# Antibody Fv variants against a (2Fe-2S)-binding protein

A tryptophan, bordered by hydrophobic and polar side chains, marks the binding site considered here on a (2Fe-2S)-binding protein from Pseudomonadota. The binder is an antibody Fv, numbered sequentially along each chain. All structures and outcomes are computational predictions, and none has been checked by experiment.

Target sequence, possibly a single domain: MSYVTLCKAKNIMEGELAAFSIDGDDVMLVWPDGGEMKAFQGTCPHQKVPLWSTFNGRIITCQFHNWVFDGRTGKGLSPTGCELKEYPLRIEDGMVQVQLQP

Starting Fv: VH: QVQLVQSGAEVKKPGASVKVSCRASGYTFIKFFISWVRQAPGQGLEWMGWIQPYYGKTDYSQKLQGRVTMTTDTSTNTVYMELRTLQSDDTAVYYCARDNPGDYPIYPDALLDVWGQGTTVTVSS VL: DVVMTQSPLSLPVTLGQPASISCRSSQSVQRDRGRAYLNWFQQGPGQSPRRLIYKADIEASGVPDRFSGSGSGTDFTLKISRVEAEDVGVYYCMQDLQKPRTFGGGTKVEIK

Here is the predicted structure of the unmutated complex.
């Protein structure tokens, strides 16, 4: 329902990942090469801690776990057995906004 | 408000060690890195290393590898930096700063965004 | 290590006039088809550093809009459109792409 603003759209480029902390929740913006910018959960699926990640334009890699996710879908890549929740995203008046609650 | 408050000035002799504390408040301590940066009198800034408080993972500048140790106490939201085998050219103001290193493109607006007040460490014979 | 060279080393300015500081890196600090990992800091007299600009041209939160950054590859510029008294101090660039992170030697801005 309600959207929250994360950043200016110009602050994110194709091939990048950036995370934001919103009221204790983390949201990770991911823009895969040749794809669309998407918003995923930025918290570990099993622990309430940030998922400190890098991104090569295709693959999200957790730097403190051995977890790897597809940058287009948020799905875990073998042997990662979990996936990242995706949030609705829109760009309004040059701002990236996400819906954290349905 | 986000704040980093450091321990007080220290005077040490060559060969000694120093341990400087940096207490964080006003934000979720474990979400961000803490870097240490030092500044010798009349000189520029030199990055020393960072620590990620949740996992305790560190990365130290190669120049200081073997002499520096960074630790955290998450119950008090405090980072410690210990520098051993002090020499006169370790005389500097030591700063802690909230950080998001470039290798971790998460929280990009947090890269060295909040600095402690600095701790003067003087090494003299 | 990537050497960061700033110019000028000293920059006397008149209040209300523009100022420009250059930073040059010994290697590219820009990812292919990506951002430059070049940052700008200001340190007022007797004060801790504060961050002004990150990724070459993104203004940090709370930084006055009179500060702007530009550049790519190895050549970068910080501009102050209208210098104010609080802008005195030493300005540092820093690169964060190549390990280890390295700062420039500083540019001292002072009112003439």
């Amino acid at each position: 329902m309600s959207y929250v603003t994360l950043c200016k759209a110009k602050n994110i480029m194709e091939g990048e990942l950036a995370a934001f902390s919103i009221d204790g929740d983390d949201v990770m913006l991911v823009w895969p090469d040749g794809g669309e910018m998407k918003a995923f959960q930025g918290t570990c699926p099993h622990q309430k801690v940030p998922l400190w990640s890098t991104f090569n334009g295709r693959i999200i890699t957790c730097q403190f776990h051995n977890w790897v996710f597809d940058g287009r879908t948020g799905k875990g890549l073998s042997p990662t057995g979990c996936e990242l929740k995706e949030y609705p995203l829109r760009i309004e008046d040059g701002m990236v906004q996400v819906q954290l609650q349905p | 408000q986000v704040q980093l408050v450091q321990s007080g000035a220290e005077v040490k002799k060559p060969g000694a060690s120093v341990k400087v504390s940096c207490r964080a408040s006003g934000y979720t301590f474990i979400k961000f890195f803490i870097s240490w940066v030092r500044q010798a009198p009349g000189q520029g800034l030199e990055w020393m290393g960072w620590i990620q408080p949740y996992y305790g993972k560190t990365d130290y500048s190669q120049k200081l590898q073997g002499r520096v140790t960074m630790t955290t106490d998450t119950s008090t939201n405090t980072v410690y930096m210990e520098l051993r085998t002090l020499q006169s050219d370790d005389t500097a103001v030591y700063y802690c700063a909230r950080d998001n290193p470039g290798d971790y493109p998460i929280y990009p607006d947090a890269l060295l965004d909040v600095w402690g007040q600095g701790t003067t460490v003087t090494v003299s014979s | 290590d990537v050497v960061m060279t700033q110019s000028p080393l000293s920059l006397p300015v008149t209040l209300g006039q523009p100022a420009s500081i250059s930073c040059r890196s010994s290697q590219s600090v820009q990812r292919d088809r990506g951002r430059a990992y070049l940052n700008w800091f200001q340190q007022g007299p007797g004060q801790s550093p504060r961050r002004l600009i990150y990724k070459a041209d993104i203004e940090a939160s709370g930084v006055p809009d009179r500060f702007s950054g530009s550049g790519s590859g190895t050549d970068f510029t910080l501009k102050i459109s209208r210098v104010e008294a609080e802008d005195v101090g030493v300005y540092y660039c820093m690169q964060d792409l190549q390990k280890p992170r390295t700062f420039g030697g500083g540019t001292k801005v002072e009112i003439k």

Each variant is built on and compared with the current lead, initially the starting Fv.

## Heavy-chain Q52K and Y54G

The predicted verdict on Q52K with Y54G is a severely impaired binder. In the current lead, both CDR-H2 residues rest against target W52, and Y54 also touches target V49. The variant finds no reliable binding pose. Removing a ring and placing a charge beside this hydrophobic patch could each be responsible.

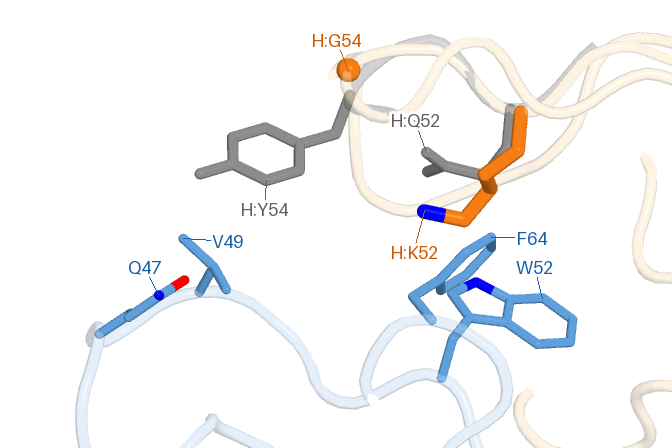
Heavy-chain Q52K and Y54G near target V49, W52 and F64, with old side chains gray, new ones orange and target residues blue. Dashes in these pictures mark polar contacts in a single prediction; the text goes by what most predictions agree on, which may be fewer bonds.

## Heavy-chain P108M

The modelled interface with P108M is about as good as that of the current lead. This CDR-H3 proline packs against target A18, whereas methionine only grazes target N11 and A19. The proline contact seems dispensable.

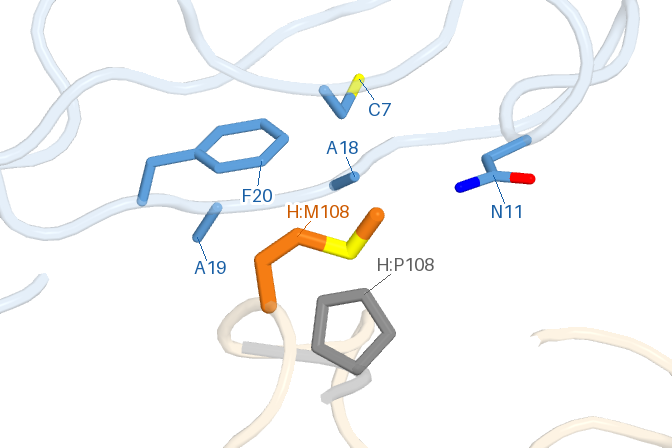
Heavy-chain P108M near target N11, A18, A19 and F20.

## Heavy-chain K31N and light-chain R33M

If K31N and R33M are introduced, binding is predicted to weaken. K31, in CDR-H1, forms a salt bridge with target D26 and hydrogen bonds with target S21, G24 and W52. The shorter, neutral asparagine retains only the packing against target P50. R33, in CDR-L1, loses marginal contacts with target M13 and D33. The lysine is the likelier cause, although it is not changed alone.

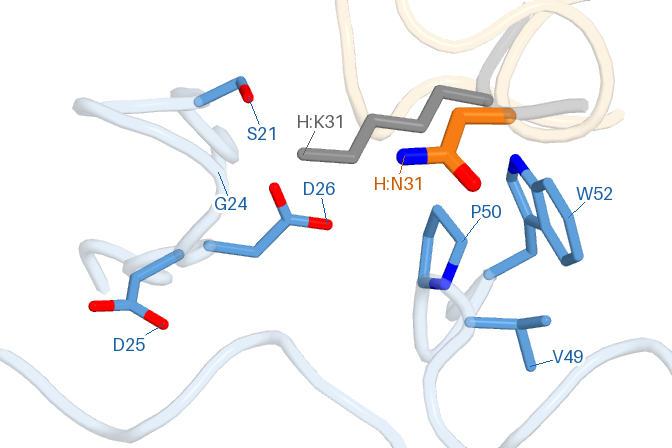
Heavy-chain K31N near target S21, G24, D26, P50 and W52.

## Light-chain R35E

R35E appears to impair binding in the model. The CDR-L1 arginine donates hydrogen bonds to the backbone of target K10 and N11, packs against target M13 and pairs with target E16. Glutamate keeps none of these contacts, and heavy-chain P108 also leaves target A18. Backbone carbonyls and an acidic neighbor plausibly call for a long, positive side chain.

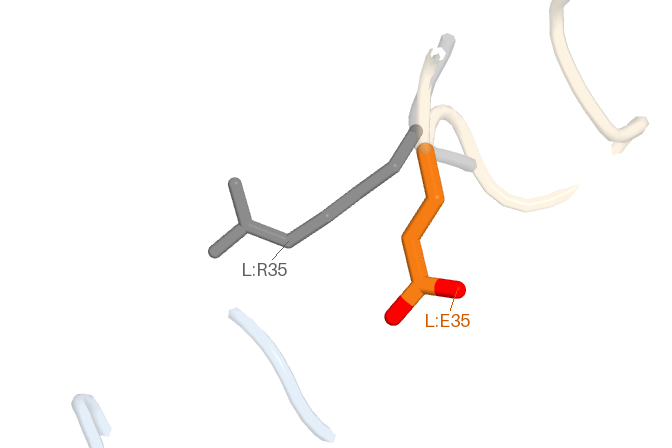
Light-chain R35E, with the old binder laid onto the new pose and no target residue close enough to draw.

## Heavy-chain Y104L

For Y104L, the computed verdict is an equivalent binder. Leucine at this CDR-H3 position keeps the contact with target Q63 but no longer reaches target F64. Heavy-chain Y54 gains target Q47, while heavy-chain K31 loses its bond to target S21. The ring appears unnecessary here.

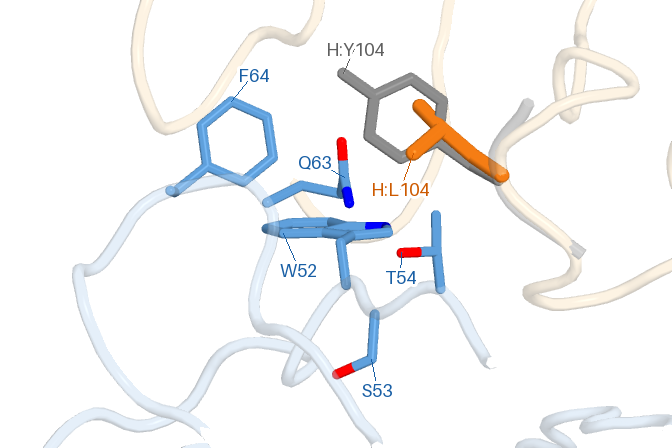
Heavy-chain Y104L near target W52, Q63 and F64.

## Heavy-chain I30T

The predicted interface with I30T roughly matches that of the current lead. The CDR-H1 isoleucine only brushes target V49 and W52, so a smaller, polar residue has little to lose. Light-chain R33 gains a hydrogen bond to the backbone of target N56, and heavy-chain K31 loses one to target G24.

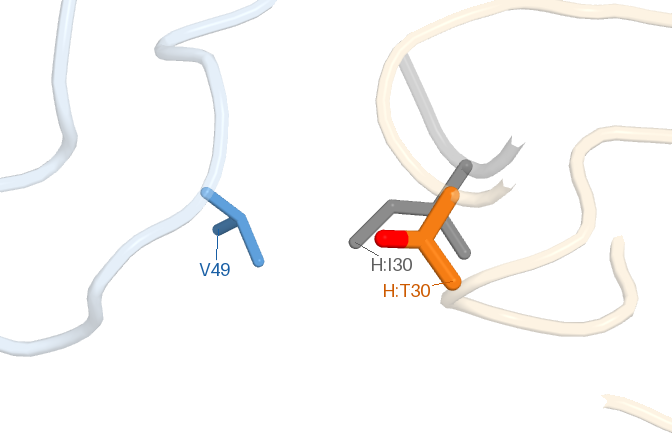
Heavy-chain I30T beside target V49.

## Heavy-chain I106N and A110N

With I106N and A110N in CDR-H3, binding is expected to improve, and this variant becomes the current lead. N106 keeps the isoleucine's contact with target A19 but leaves target W52, while position 110 makes no lasting contact before or after. Heavy-chain I30 and Y55 now pack against target V49, and heavy-chain Y54 against target Q47. Heavy-chain Y107 releases target D26, and heavy-chain K31 releases target S21. The loop may be reseating, but the contacts do not identify which mutation helps.

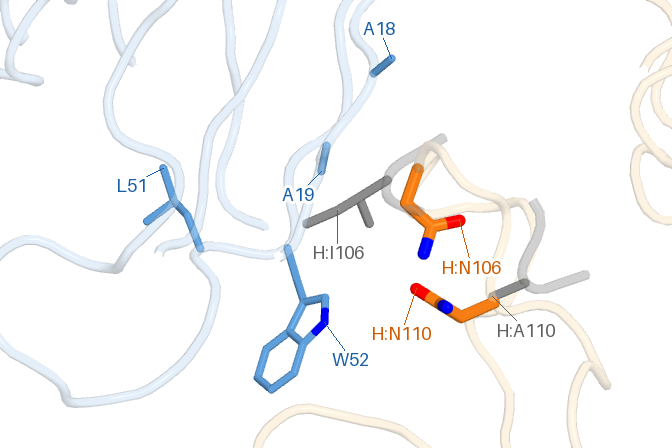
Heavy-chain I106N and A110N near target A18, A19 and W52.

## Heavy-chain Y55L and light-chain R35Q

Together, Y55L and R35Q appear to weaken predicted binding greatly. Y55, in CDR-H2, spans target V49, W52, F64 and H65 and hydrogen-bonds to the histidine, whereas leucine reaches only F64. Glutamine trades the arginine's packing on target N11, M13 and E16 for one bond to the N11 backbone. Both ends of the interface lose coverage, which may explain the size of the drop.

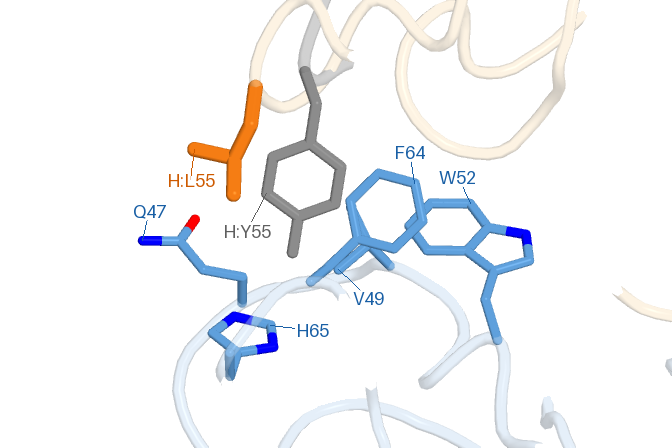
Heavy-chain Y55L near target V49, W52, F64 and H65.

## Heavy-chain L111Y

The model judges the L111Y variant an equivalent binder. Neither side chain at this CDR-H3 position engages the target steadily, and a new contact between heavy-chain P105 and target L17 brings no evident benefit.

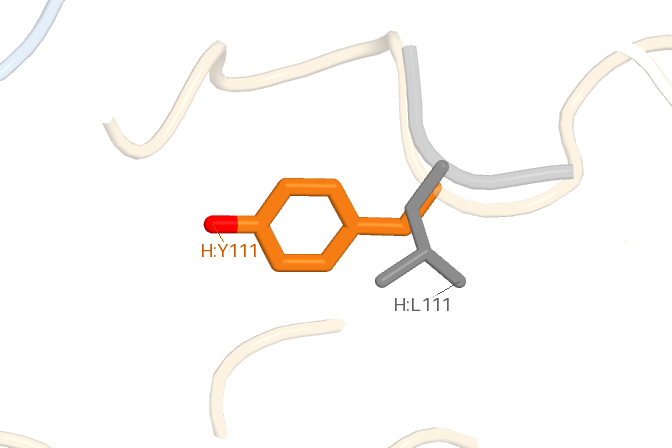
Heavy-chain L111Y, with no target residue close enough to draw.

## Heavy-chain Y55F, Y104R, P105I and Y107T

The modelled interface with these four mutations is worse than that of the current lead. F55 preserves the ring's packing but lacks the hydroxyl that bonds to target H65. R104 moves from target W52, Q63 and F64 to target G15 and F55. I105 touches target E16 but loses the backbone bond to target A19. T107 gives up the tyrosine's packing on target I12, A18 and F20 and its bonds to target N11 and A19. The loosened hold of CDR-H3 on this strand may contribute, but no mutation is isolated.

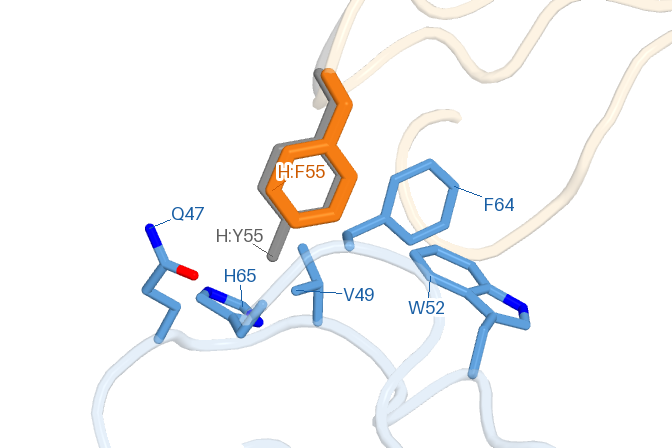
Heavy-chain Y55F near target V49, W52, F64 and H65.

## Heavy-chain Y55H, N106Q and Y107R, and light-chain R35G

If these four mutations are introduced, predicted binding falls sharply. H55 touches only target F64, which heavy-chain F33 and Q52 both leave, and G35 has no side chain to reach target E16. Q106 gains target L17 and a backbone bond to target A19. R107 abandons target I12, A18 and F20 but forms a salt bridge with target D26. These new polar contacts apparently cannot offset the lost packing.

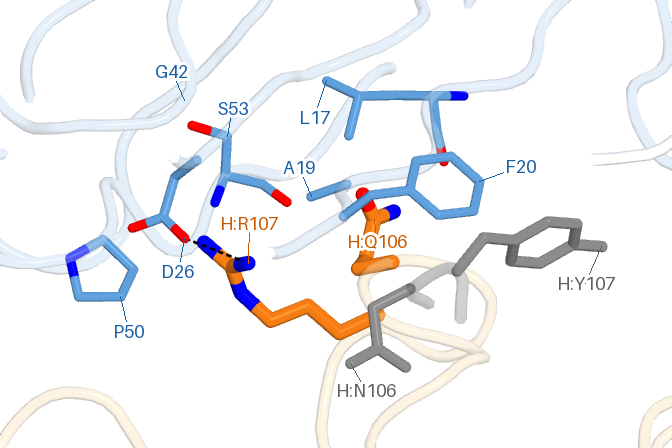
Heavy-chain Y107R and N106Q near target L17, A19, F20 and D26, with the old binder laid onto the new pose.

## Heavy-chain Y55T and P105M

Y55T with P105M appears to impair modelled binding. The small threonine retains only target F64, which heavy-chain Q52 no longer touches. Position 105 switches its backbone hydrogen bond from target A19 to target S53. Either the missing ring or an altered CDR-H3 path could account for the decline.

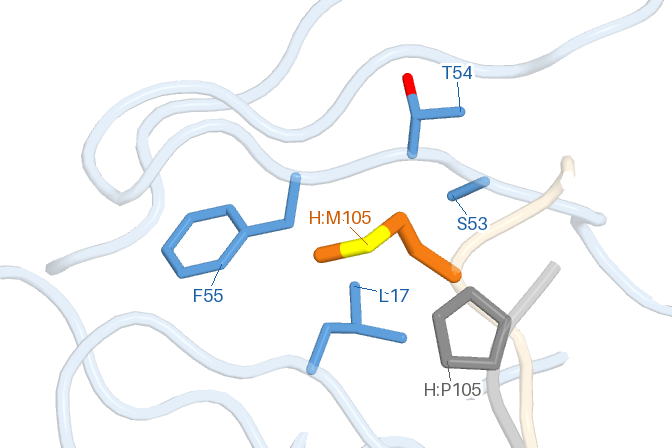
Heavy-chain P105M near target L17, S53, T54 and F55.

## Heavy-chain N100F and Y104F

The predicted verdict on N100F with Y104F is an equivalent binder. In CDR-H3, F100 turns a glancing contact with target W52 into real packing, while F104 keeps target W52 and Q63 but loses target F64. The changes may cancel, or both may matter little.

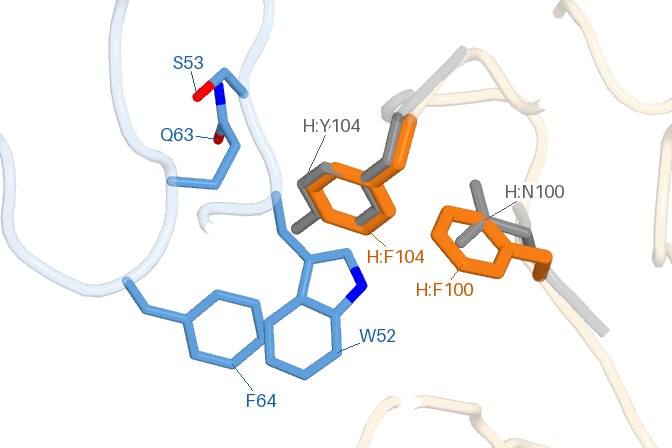
Heavy-chain Y104F and N100F near target W52, Q63 and F64.

## Heavy-chain F32Y, P108M and L111Y, and light-chain D96E

The computed interface with these four mutations is better than that of the current lead, which this variant replaces. In CDR-H1, where phenylalanine only grazes target W52, Y32 hydrogen-bonds to target S21. M108 extends the proline's contact with target F20 to target N11 and A18. It also bonds to the backbone of target A19, plausibly through the amide hydrogen that proline lacks. Heavy-chain N100 gains a hydrogen bond to target W52, and heavy-chain N106 reaches target L17. Y111 and the CDR-L3 residue E96 make no stable contact. P108M and L111Y are each neutral alone in earlier variants, so the gain may depend on the other mutations or on context.

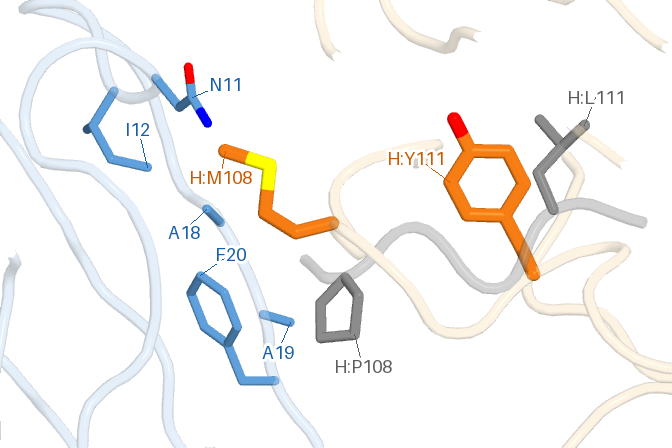
Heavy-chain P108M and L111Y near target N11, A18, A19 and F20.

## Heavy-chain I30D, Y55L and Y104V, and light-chain R35A

If this set is introduced, binding is expected to weaken. D30 loosens the contact with hydrophobic target V49, and V104 scarcely reaches target T54, against which the tyrosine packs. L55 keeps target W52 and F64 but loses target V49 and H65. A35 forfeits all the arginine's contacts, including the salt bridge with target E16. Earlier variants point to positions 55 and 35 as the likelier causes.

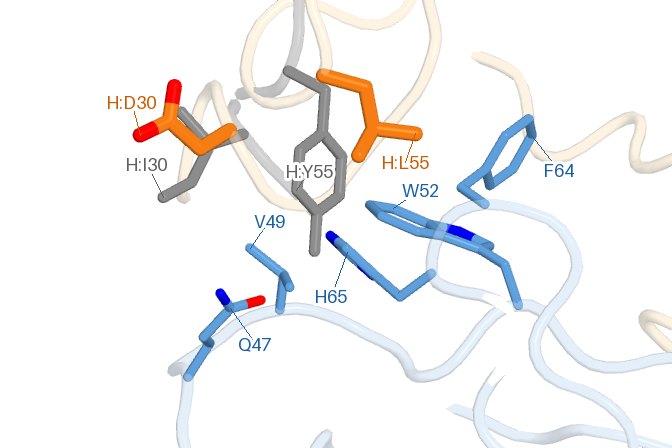
Heavy-chain Y55L and I30D near target V49, W52, F64 and H65.

## Light-chain Q30L

Q30L appears to improve predicted binding and is carried forward. Neither residue contacts the target steadily. Nearby, light-chain R33 gains packing on target G15, a salt bridge with target D33 and a hydrogen bond to the backbone of target N56, while light-chain R35 loses packing on target E16. The effect is presumably indirect, through the shape of CDR-L1.

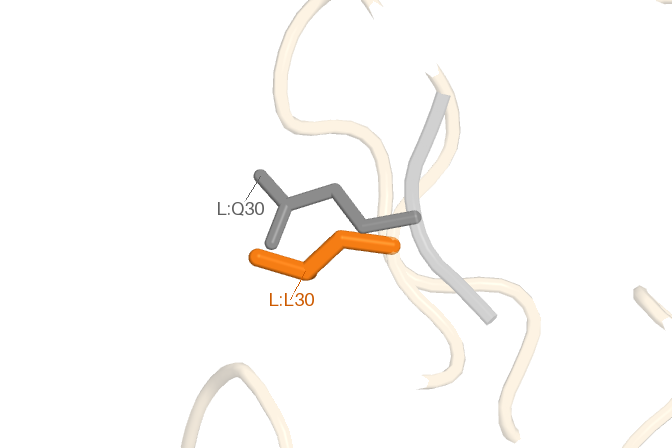
Light-chain Q30L, with no target residue close enough to draw.

## Resulting design and target preferences

The best design carries heavy-chain F32Y, I106N, P108M, A110N and L111Y with light-chain Q30L and D96E. Its interface is confidently modelled and predicted to be far better than the starting one.

Its sequence is: VH: QVQLVQSGAEVKKPGASVKVSCRASGYTFIKYFISWVRQAPGQGLEWMGWIQPYYGKTDYSQKLQGRVTMTTDTSTNTVYMELRTLQSDDTAVYYCARDNPGDYPNYMDNYLDVWGQGTTVTVSS VL: DVVMTQSPLSLPVTLGQPASISCRSSQSVLRDRGRAYLNWFQQGPGQSPRRLIYKADIEASGVPDRFSGSGSGTDFTLKISRVEAEDVGVYYCMQELQKPRTFGGGTKVEIK

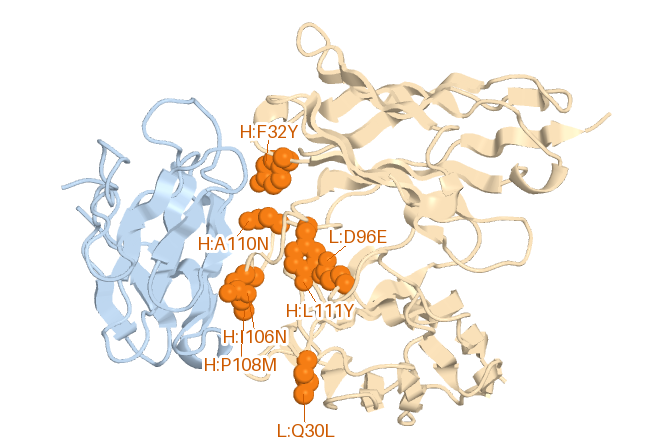
The final complex, with the target pale blue, the binder pale orange and side chains that differ from the start as orange spheres.

The predictions favor aromatic cover over target V49, W52, F64 and H65, supplied by heavy-chain F33, Y54 and Y55 with support from heavy-chain Q52. Along target L17 to F20, they favor bulky, uncharged residues such as heavy-chain Y107 and M108. Around the edge, they favor long, positive side chains: heavy-chain K31 for target D26, light-chain R35 for target E16 and light-chain R33 for target D33. Heavy-chain positions 30, 104 and 111 tolerate the single changes tried.

An acidic residue at light-chain 35 is disfavored. Every variant that replaces heavy-chain K31, Q52, Y54, Y55, P105 or Y107 also fares worse, so these are best left intact, although each is changed only alongside other mutations.